# Refining an Antibody Against a Bacterial TusA-Family Protein, Round by Round

The target is a sulfurtransferase TusA family protein from bacteria.

Target sequence: MSSKDQTDSVKTAPSPSVEAATLVPDVRLDAGLSGCGELTLLIFQAMKQLAPGQTLEVLAYDLAASVDIPAWCRQTRNSLLITDLATRPQRFVIQKQR

Starting antibody, heavy and light chains, each numbered sequentially: VH: QVQLQESGPGLVKPSETLSLTCTVSGGSITSGDYDWGWIRQPPGKGLEWIGSIILGRIEYYNPSLKSRVTISVDTSKNQFSLKMNSMTAADTAVYYCARAGVEDPGDDEPLLLLGFDYWGQGTLVTVSS VL: QSALTQPPSVSGAPGQRVAISCTGSSANIDAGSEFHWYQQLPRTAPKLLIYGNSKRASGVPDRFSGSQSGTSASLVITGLQPEDEADYFCQSGAGSFTNIVFGTGTKVTVL

Every structure and every change in binding described here was computed by a model; none was measured in a laboratory.

## Round 1: L111D/G93T

The starting design was the first parent. Heavy-chain L111, in CDR-H3, lay against the target's Q49 and hydrogen-bonded to it through its backbone. Light-chain G93, in CDR-L3, had no steady contact. The mutations were heavy-chain L111D and light-chain G93T.

Binding-wise, the L111D/G93T variant was predicted to be impaired, so the parent stayed as it was. D111 kept both contacts with Q49 and added a salt bridge to the target's K48, while T93 still touched nothing steadily. Heavy-chain R57 also came to rest against the target's L42. These contacts do not explain the loss.

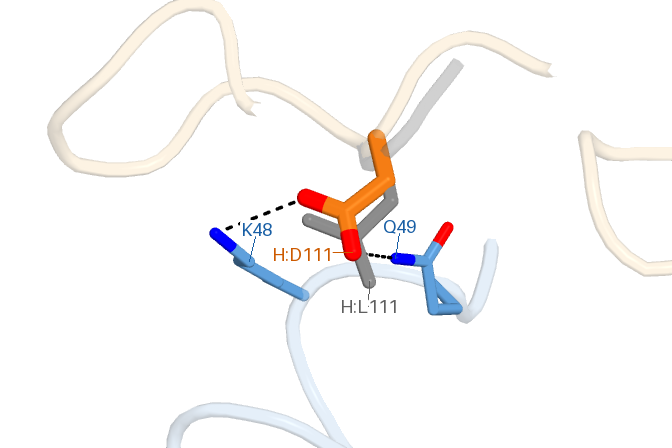
Heavy-chain L111D beside the target's K48 and Q49, with the old side chain in gray, the new one in orange and the target in blue. Throughout, dashed lines are the polar contacts of just the one model drawn; some don't hold up in repeat predictions, and the text doesn't count them.

## Round 2: G32S/I54Y/L111D

L111D returned with different company: G32S in CDR-H1 and I54Y in CDR-H2, all on the heavy chain. Neither G32 nor I54 had a steady contact with the target, and L111 touched Q49 as before.

Bottom line on G32S/I54Y/L111D: improved binding, by the model's prediction, and all three mutations were carried into the new parent. Y54 now lay against the target's Q45. D111 paired with K48, hydrogen-bonded to Q45 and kept its hold on Q49, while heavy-chain D108 reached the target's F44. S32 stayed out of contact. An acid facing a lysine is a sensible match, but it was also present in round 1, so the companions probably mattered too.

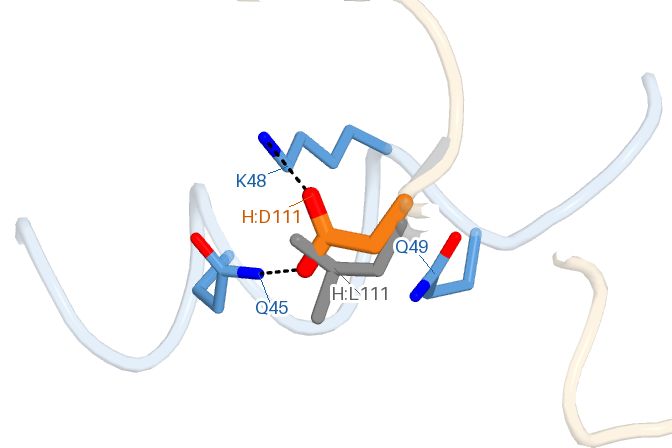
Heavy-chain L111D beside the target's Q45, K48 and Q49.

## Round 3: Y60F/D104Q/L112I/A31D

On the heavy chain, Y60F changed a CDR-H2 residue resting on the target's V27 and Q49, D104Q removed a CDR-H3 acid paired with K48, and L112I altered a CDR-H3 residue without steady contact. Light-chain A31D, in CDR-L1, also began without one.

Here's what Y60F/D104Q/L112I/A31D was predicted to do to this binder: raise affinity. All four mutations joined the parent. F60 kept the contacts of Y60, Q104 merely grazed Q45, and I112 and D31 remained uninvolved. Elsewhere, heavy-chain L55 replaced Y54 against Q45, D111 dropped its bond to Q45, and light-chain T98 hydrogen-bonded to the target's Q54. With D111 already facing K48, the acid at 104 may have been dispensable, but no single mutation can be credited.

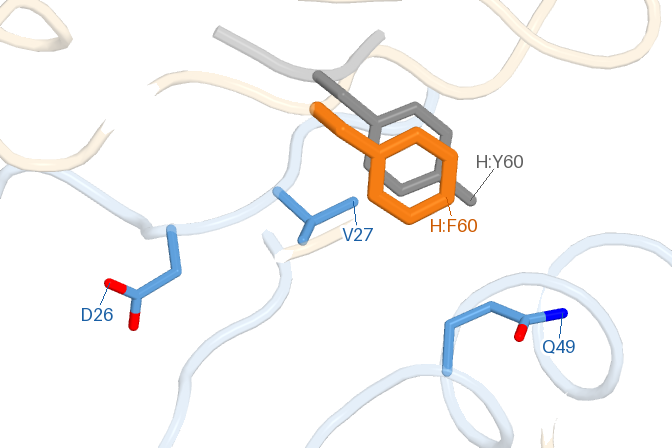
Heavy-chain Y60F beside the target's D26, V27 and Q49.

## Round 4: P110F/T98P

Heavy-chain P110, in CDR-H3, skimmed K48 and Q49, and light-chain T98, in CDR-L3, held its hydrogen bond to Q54. The mutations were P110F and T98P.

P110F/T98P, compared with the parent, was predicted to reduce affinity for the target, and neither mutation was kept. F110 settled against K48, Q49 and L50 of the target, a larger contact than proline had made. P98, however, lost the bond to Q54 and found nothing steady in return, which may have outweighed the gain.

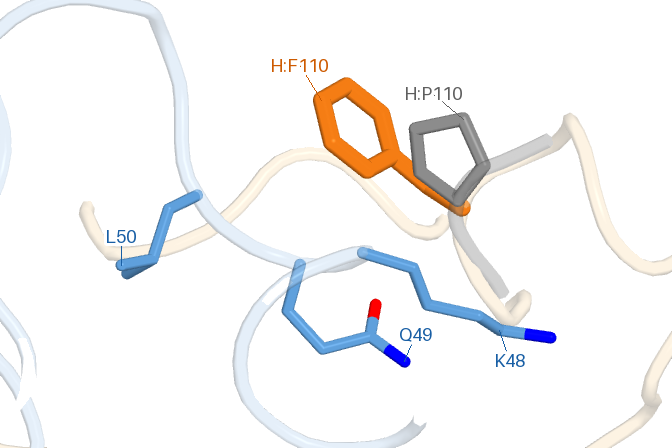
Heavy-chain P110F beside the target's K48, Q49 and L50.

## Round 5: L55A/I58V/Y61L/T98I

Three mutations fell in CDR-H2: L55A, where leucine covered Q45; I58V, where isoleucine lay on Q45 and A46 of the target; and Y61L, where tyrosine brushed D26 and R28. The fourth was light-chain T98I, at the residue bonded to Q54.

The L55A/I58V/Y61L/T98I variant was judged likely to bind the target less avidly than the parent, which was retained. A55 had no steady contact, V58 kept only A46, and L61 grazed D26 alone. I98 gave up its hydrogen bond but nestled against V27, L50 and Q54. Heavy-chain D107 gained a backbone hydrogen bond to K48, while R57 lost its bond to the target's S34. The smaller nonpolar side chains at 55 and 58 probably covered too little of the target.

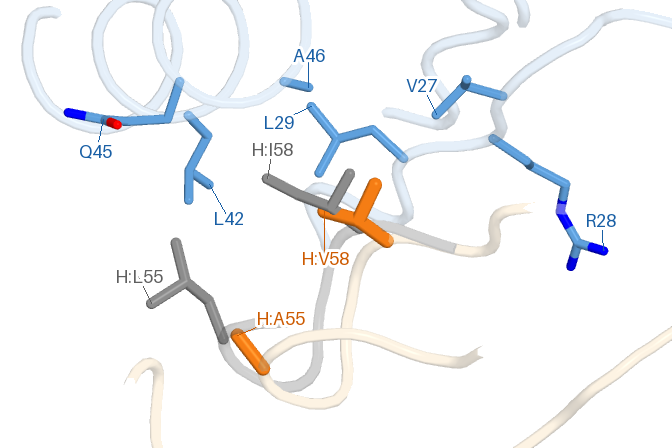
Heavy-chain L55A and I58V near the target's L42, Q45 and A46.

## Round 6: L55G/R57L/F97G

Heavy-chain L55 again covered Q45. Its CDR-H2 neighbor R57 shared a backbone-to-backbone hydrogen bond with the target's D30, while its side chain bonded to the backbones of D30 and A31 and to S34, and lay against L42. Light-chain F97, in CDR-L3, rested on Q49. The mutations were L55G, R57L and F97G.

Binding-wise, the L55G/R57L/F97G variant was predicted to be badly impaired, and the parent stood. L57 retained the backbone bond and the L42 contact but none of arginine's side-chain hydrogen bonds. G55 touched nothing steadily, G97 only grazed Q49, and I58 drew away from Q45. Losing arginine's polar, charged group probably hurt, though two other side chains vanished with it.

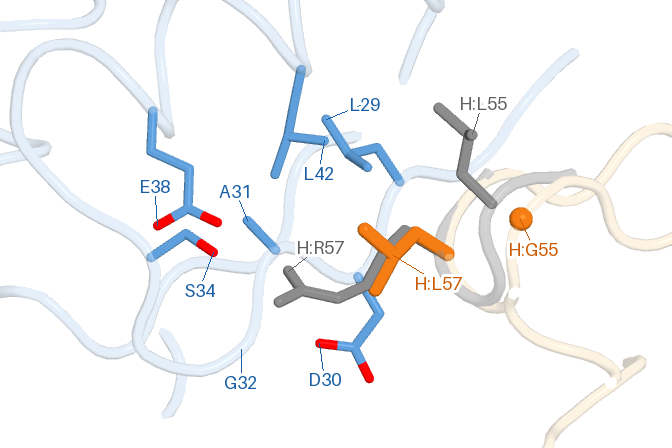
Heavy-chain L55G and R57L near the target's D30, A31, S34 and L42.

## Round 7: F60Y/D107I/F97N

Heavy-chain F60Y restored the original tyrosine at a position touching V27 and Q49. D107I changed a CDR-H3 residue that skimmed F44 and K48, and light-chain F97N replaced the phenylalanine on Q49.

Bottom line on F60Y/D107I/F97N: poorer binding, as predicted, and the parent was unchanged. Y60 made the same contacts as F60, and I107 sat more firmly against F44, but N97 lost its steady contact. Y54 took over from L55 at Q45, D111 regained its bond there, and T98 reached V27. The loss of an aromatic side chain at 97 is one plausible cause.

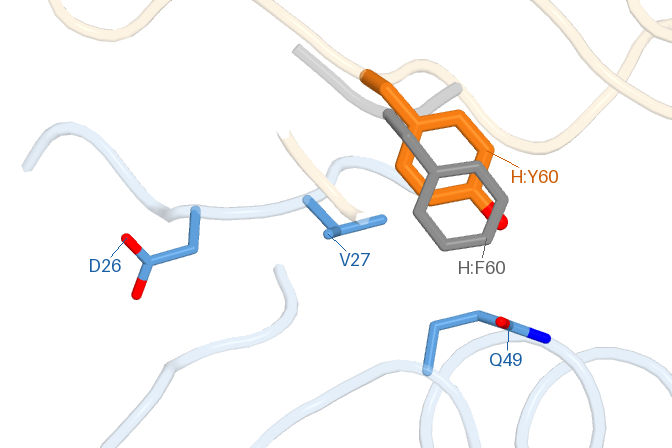
Heavy-chain F60Y beside the target's D26, V27 and Q49.

## Round 8: R57L/F60Y

This round paired two heavy-chain mutations already seen in other company: R57L, at the arginine bonded to D30, A31 and S34, and F60Y, at the aromatic on V27 and Q49.

Here's what R57L/F60Y was predicted to do to this binder: lower affinity, and by a large margin. The parent carried on. Y60 again matched the contacts of F60, whereas L57 kept only the backbone bond to D30 and the contact with L42. That points to the lost arginine as the likelier cause, since leucine cannot replace its charge or side-chain hydrogen bonds.

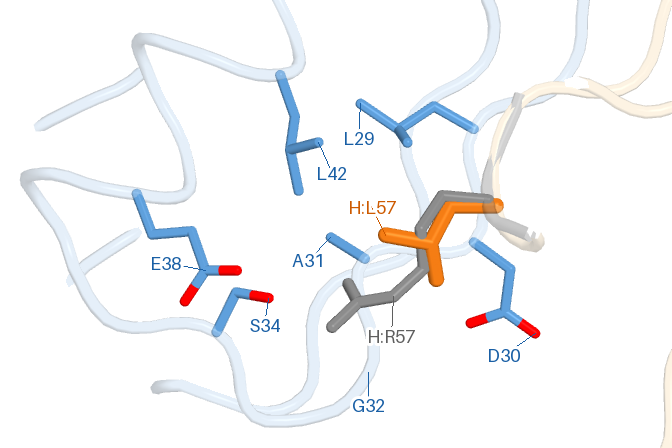
Heavy-chain R57L near the target's D30, A31, S34 and L42.

## Round 9: R57N/D111H/F97L

Heavy-chain R57N altered the same arginine. D111H changed the CDR-H3 acid that was paired with K48 and bonded to Q49, and light-chain F97L changed the phenylalanine on Q49.

R57N/D111H/F97L, compared with the parent, was predicted to reduce affinity for the target sharply, so none of it was adopted. N57 kept the backbone bond to D30 and touched L29, but lost the other contacts. H111 still bonded to Q49 but no longer paired with K48, and L97 only grazed Q49. D107 gained a backbone bond to K48. Removing the charges at 57 and 111 together probably cost the most, and the round cannot divide the blame.

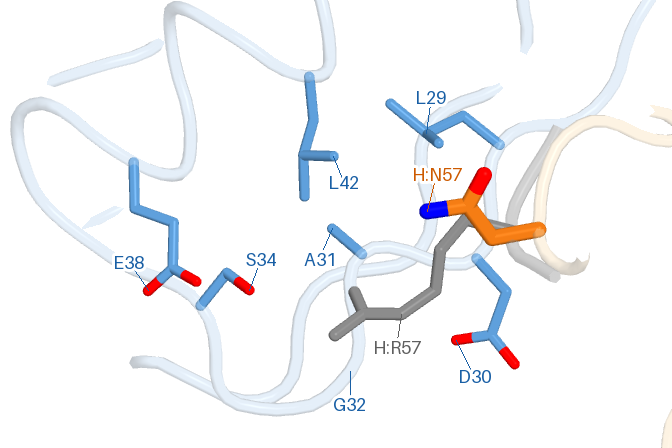
Heavy-chain R57N near the target's L29, D30, A31, S34 and L42.

## Round 10: R57S/F60L/F97T

The heavy-chain mutations were R57S and F60L, and the light-chain one was F97T. The parent residues touched D30, A31, S34 and L42 (R57), V27 and Q49 (F60), and Q49 (F97).

The R57S/F60L/F97T variant was judged likely to bind the target far less avidly than the parent, which remained in place. S57 kept only the backbone bond to D30. L60 still covered V27 and Q49, and T97 exchanged its contact with Q49 for a hydrogen bond. D111 lost its backbone bond to Q49. Serine is probably too short and uncharged to stand in for arginine.

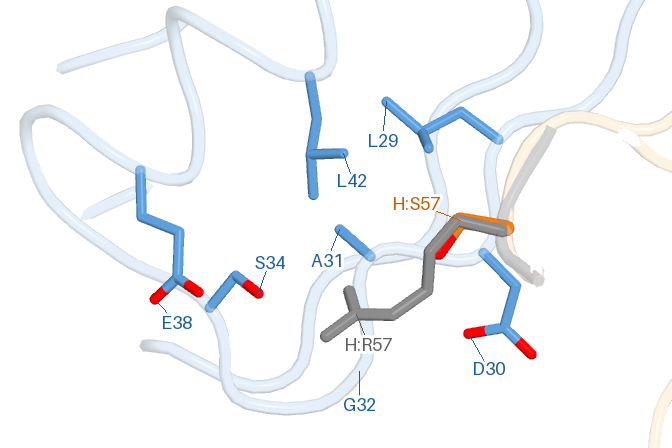
Heavy-chain R57S near the target's D30, A31, S34 and L42.

## Round 11: I58T/Y61K/D111T/T98V

Heavy-chain I58T changed the isoleucine on Q45 and A46, Y61K the tyrosine brushing D26 and R28, and D111T the acid facing K48. Light-chain T98V replaced the threonine bonded to Q54.

Binding-wise, the I58T/Y61K/D111T/T98V variant was predicted to be severely impaired, and the parent was kept. The model could not place this complex reliably, so no new contacts can be described. Losing the acid opposite K48 may have contributed, but four simultaneous changes leave the cause open.

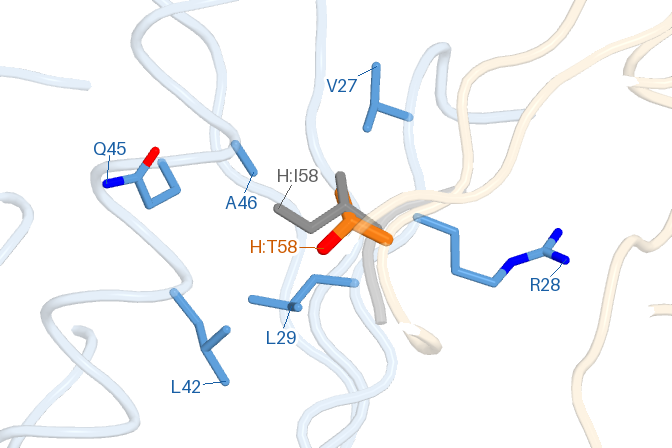
Heavy-chain I58T near the target's L42, Q45 and A46, with the variant laid onto the earlier design's pose.

## Round 12: D35L/T98M

Heavy-chain D35, in CDR-H1, had no steady contact with the target, and light-chain T98 was hydrogen-bonded to Q54. The mutations were D35L and T98M.

Bottom line on D35L/T98M: improved binding, in the model's prediction, and both mutations entered the parent. M98 gave up the bond to Q54 and spread over the target's D26, V27 and L50. L35 still touched nothing steadily. R57 now lay against A31 and L42, without its bonds to S34 and the A31 backbone. Heavy-chain K66, in the framework, moved a hydrogen bond from the V24 backbone to that of D26, and D111 also rested on K48. Methionine's long nonpolar side chain probably suits V27 and L50, though the share owed to D35L is unknown.

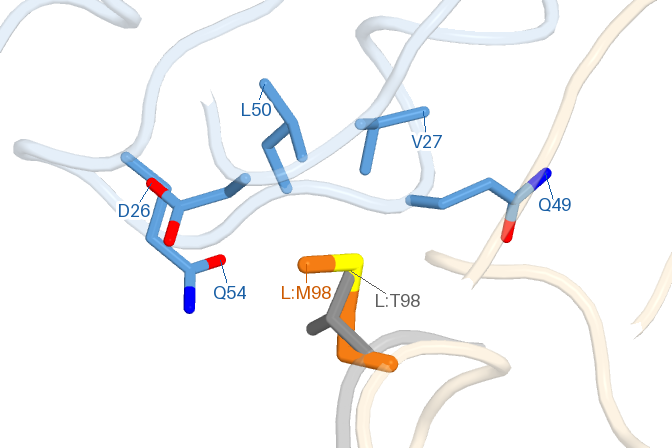
Light-chain T98M near the target's D26, V27, L50 and Q54.

## Round 13: I58V/P110S/F97V

Heavy-chain I58V shortened the residue on Q45 and A46, P110S altered the one skimming K48 and Q49, and light-chain F97V replaced the phenylalanine on Q49.

Here's what I58V/P110S/F97V was predicted to do to this binder: lower affinity. The parent held. V58 lost Q45, S110 skimmed the target as proline had, and V97 made no steady contact. M98 shifted from V27 toward Q49, and K66 lost its bond to D26. Smaller side chains at 58 and 97 probably left the target less well covered.

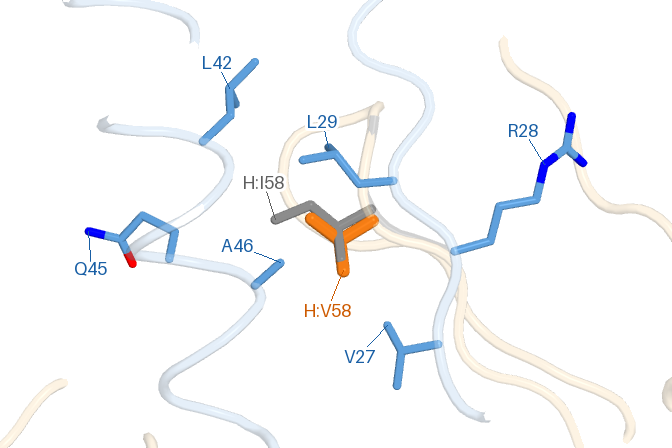
Heavy-chain I58V near the target's L42, Q45 and A46.

## Round 14: L55N/I58N/P110Q/F97T

Heavy-chain L55N and I58N put polar side chains where L55 had covered L42 and Q45, and I58 had covered Q45 and A46. P110Q changed the residue near K48 and Q49, and light-chain F97T the one on Q49.

L55N/I58N/P110Q/F97T, compared with the parent, was predicted to reduce affinity for the target greatly, and the parent was retained. Again the model gave no dependable placement, so contacts cannot be compared. Polar asparagines are a likely mismatch for the nonpolar L42 and A46.

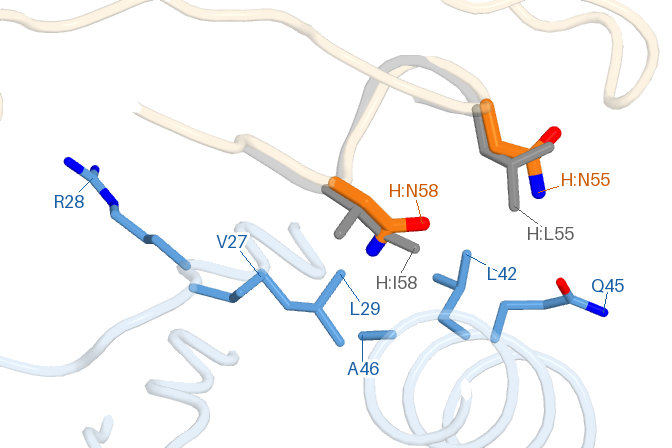
Heavy-chain L55N and I58N near the target's L42, Q45 and A46, with the variant laid onto the earlier design's pose.

## Round 15: E59D/F97Y

Heavy-chain E59, in CDR-H2, formed a salt bridge and a backbone-to-backbone hydrogen bond with the target's R28, though it also sat near the like-charged D30. Light-chain F97 lay on Q49. The mutations were E59D and F97Y.

The E59D/F97Y variant was judged likely to bind the target less avidly than the parent, which did not change. D59 kept every contact with R28, and Y97 stayed on Q49. R57 regained its bonds to S34 and the A31 backbone, while K66 bonded to the V24 backbone instead of those of P25 and D26, and heavy-chain G106 lost a backbone bond to K48. These mixed shifts give no clear reason for the decline.

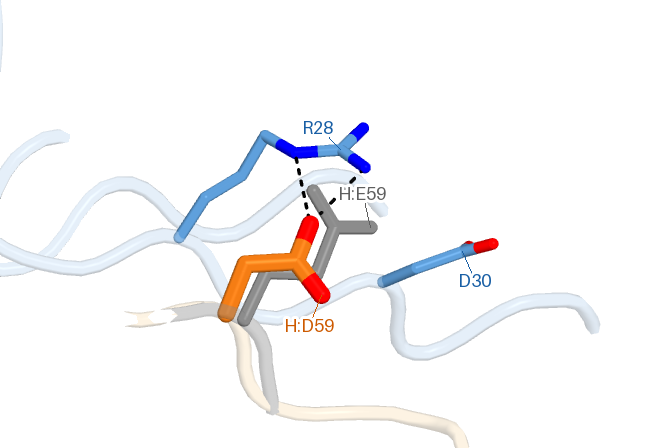
Heavy-chain E59D beside the target's R28 and D30.

## Round 16: Y54T/I58L/D111S

All three mutations were on the heavy chain: Y54T, at a tyrosine now only grazing Q45; I58L, at the isoleucine on Q45 and A46; and D111S, at the acid paired with K48 and bonded to Q49.

Binding-wise, the Y54T/I58L/D111S variant was predicted to be strongly impaired, leaving the parent intact. T54 lost even the glancing contact. L58 turned from Q45 toward V27 and L29, keeping A46. S111 held its hydrogen bonds to Q49 but lost the salt bridge, although Q104 formed a new bond to K48. The missing negative charge at 111 is a reasonable suspect, not a proven one.

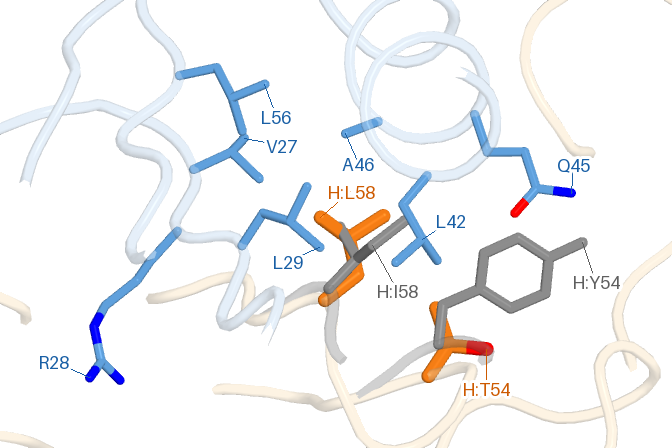
Heavy-chain Y54T and I58L near the target's V27, L29, Q45 and A46.

## Round 17: I58F/E59L/F60S/E109S

Four heavy-chain mutations came together: I58F, on Q45 and A46; E59L, at the salt bridge with R28; F60S, on V27 and Q49; and E109S, at a CDR-H3 residue grazing K48.

Bottom line on I58F/E59L/F60S/E109S: much poorer binding, by prediction, and the parent stayed. F58 spread across L29, L42, Q45 and A46. L59 kept its backbone bond to R28 but not the salt bridge, S60 only grazed D26 and V27, and S109 skimmed K48 as before. Losing the charge pair at 59 and the aromatic at 60 probably outweighed the larger contact at 58.

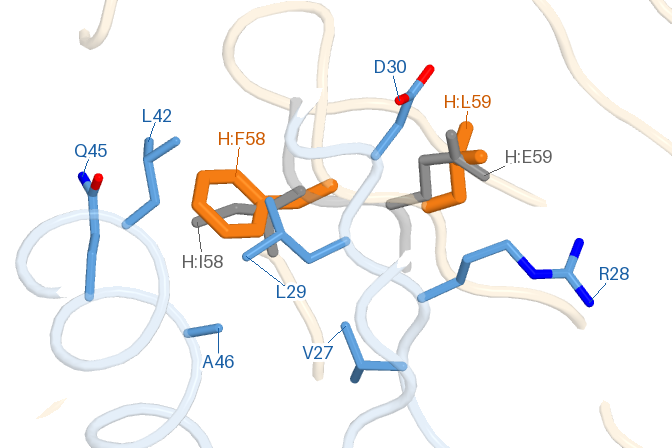
Heavy-chain I58F and E59L near the target's R28, D30, L42, Q45 and A46.

## The Design That Emerged

The overall best was the round 12 design, predicted to bind far better than the start. It carried heavy-chain G32S, D35L, I54Y, Y60F, D104Q, L111D and L112I, with light-chain A31D and T98M.

Final design, heavy and light chains: VH: QVQLQESGPGLVKPSETLSLTCTVSGGSITSSDYLWGWIRQPPGKGLEWIGSIYLGRIEFYNPSLKSRVTISVDTSKNQFSLKMNSMTAADTAVYYCARAGVEQPGDDEPDILLGFDYWGQGTLVTVSS VL: QSALTQPPSVSGAPGQRVAISCTGSSANIDDGSEFHWYQQLPRTAPKLLIYGNSKRASGVPDRFSGSQSGTSASLVITGLQPEDEADYFCQSGAGSFMNIVFGTGTKVTVL

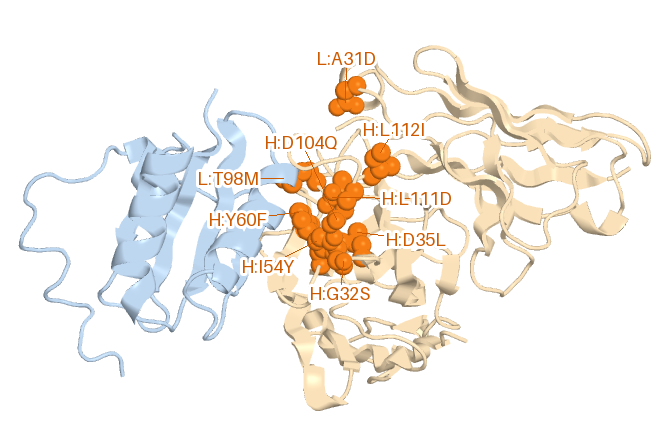
The whole final complex, with the target in pale blue, the binder in pale orange and the side chains that differ from the start as orange spheres.

## What This Target Wants From a Binder

The predictions favor a CDR-H2 that mixes charge with nonpolar cover. Heavy-chain position 57 wants arginine: leucine, asparagine and serine all came with large predicted losses, and round 8 makes the clearest case. Its individual hydrogen bonds came and went between models, so no single one should be treated as essential.

Position 58 favors isoleucine over the target's Q45 and A46. Valine, threonine, asparagine, leucine and phenylalanine all appeared in losing rounds, though never alone. Position 55 favors leucine over alanine, glycine or asparagine, with the same caution. At 59, glutamate matches the target's R28; a nonpolar replacement gives up that charge pair, and even aspartate came with a loss. Position 60 suits an aromatic: phenylalanine and tyrosine made equal contacts, while serine lost most of them.

In CDR-H3, an acid at 111 faces K48, and histidine, threonine and serine there all accompanied large losses, always beside other changes. Framework K66, never varied, stayed near V24, P25 and D26.

On the light chain, methionine at 98 appears to suit V27 and L50, while phenylalanine at 97 outlasted every substitute, none tested alone. The main things to avoid are removing the arginine at 57, shrinking or adding polarity to the nonpolar residues at 55 and 58, and assuming that more contact means tighter binding: the broader reach of F110 and F58 came with predicted losses.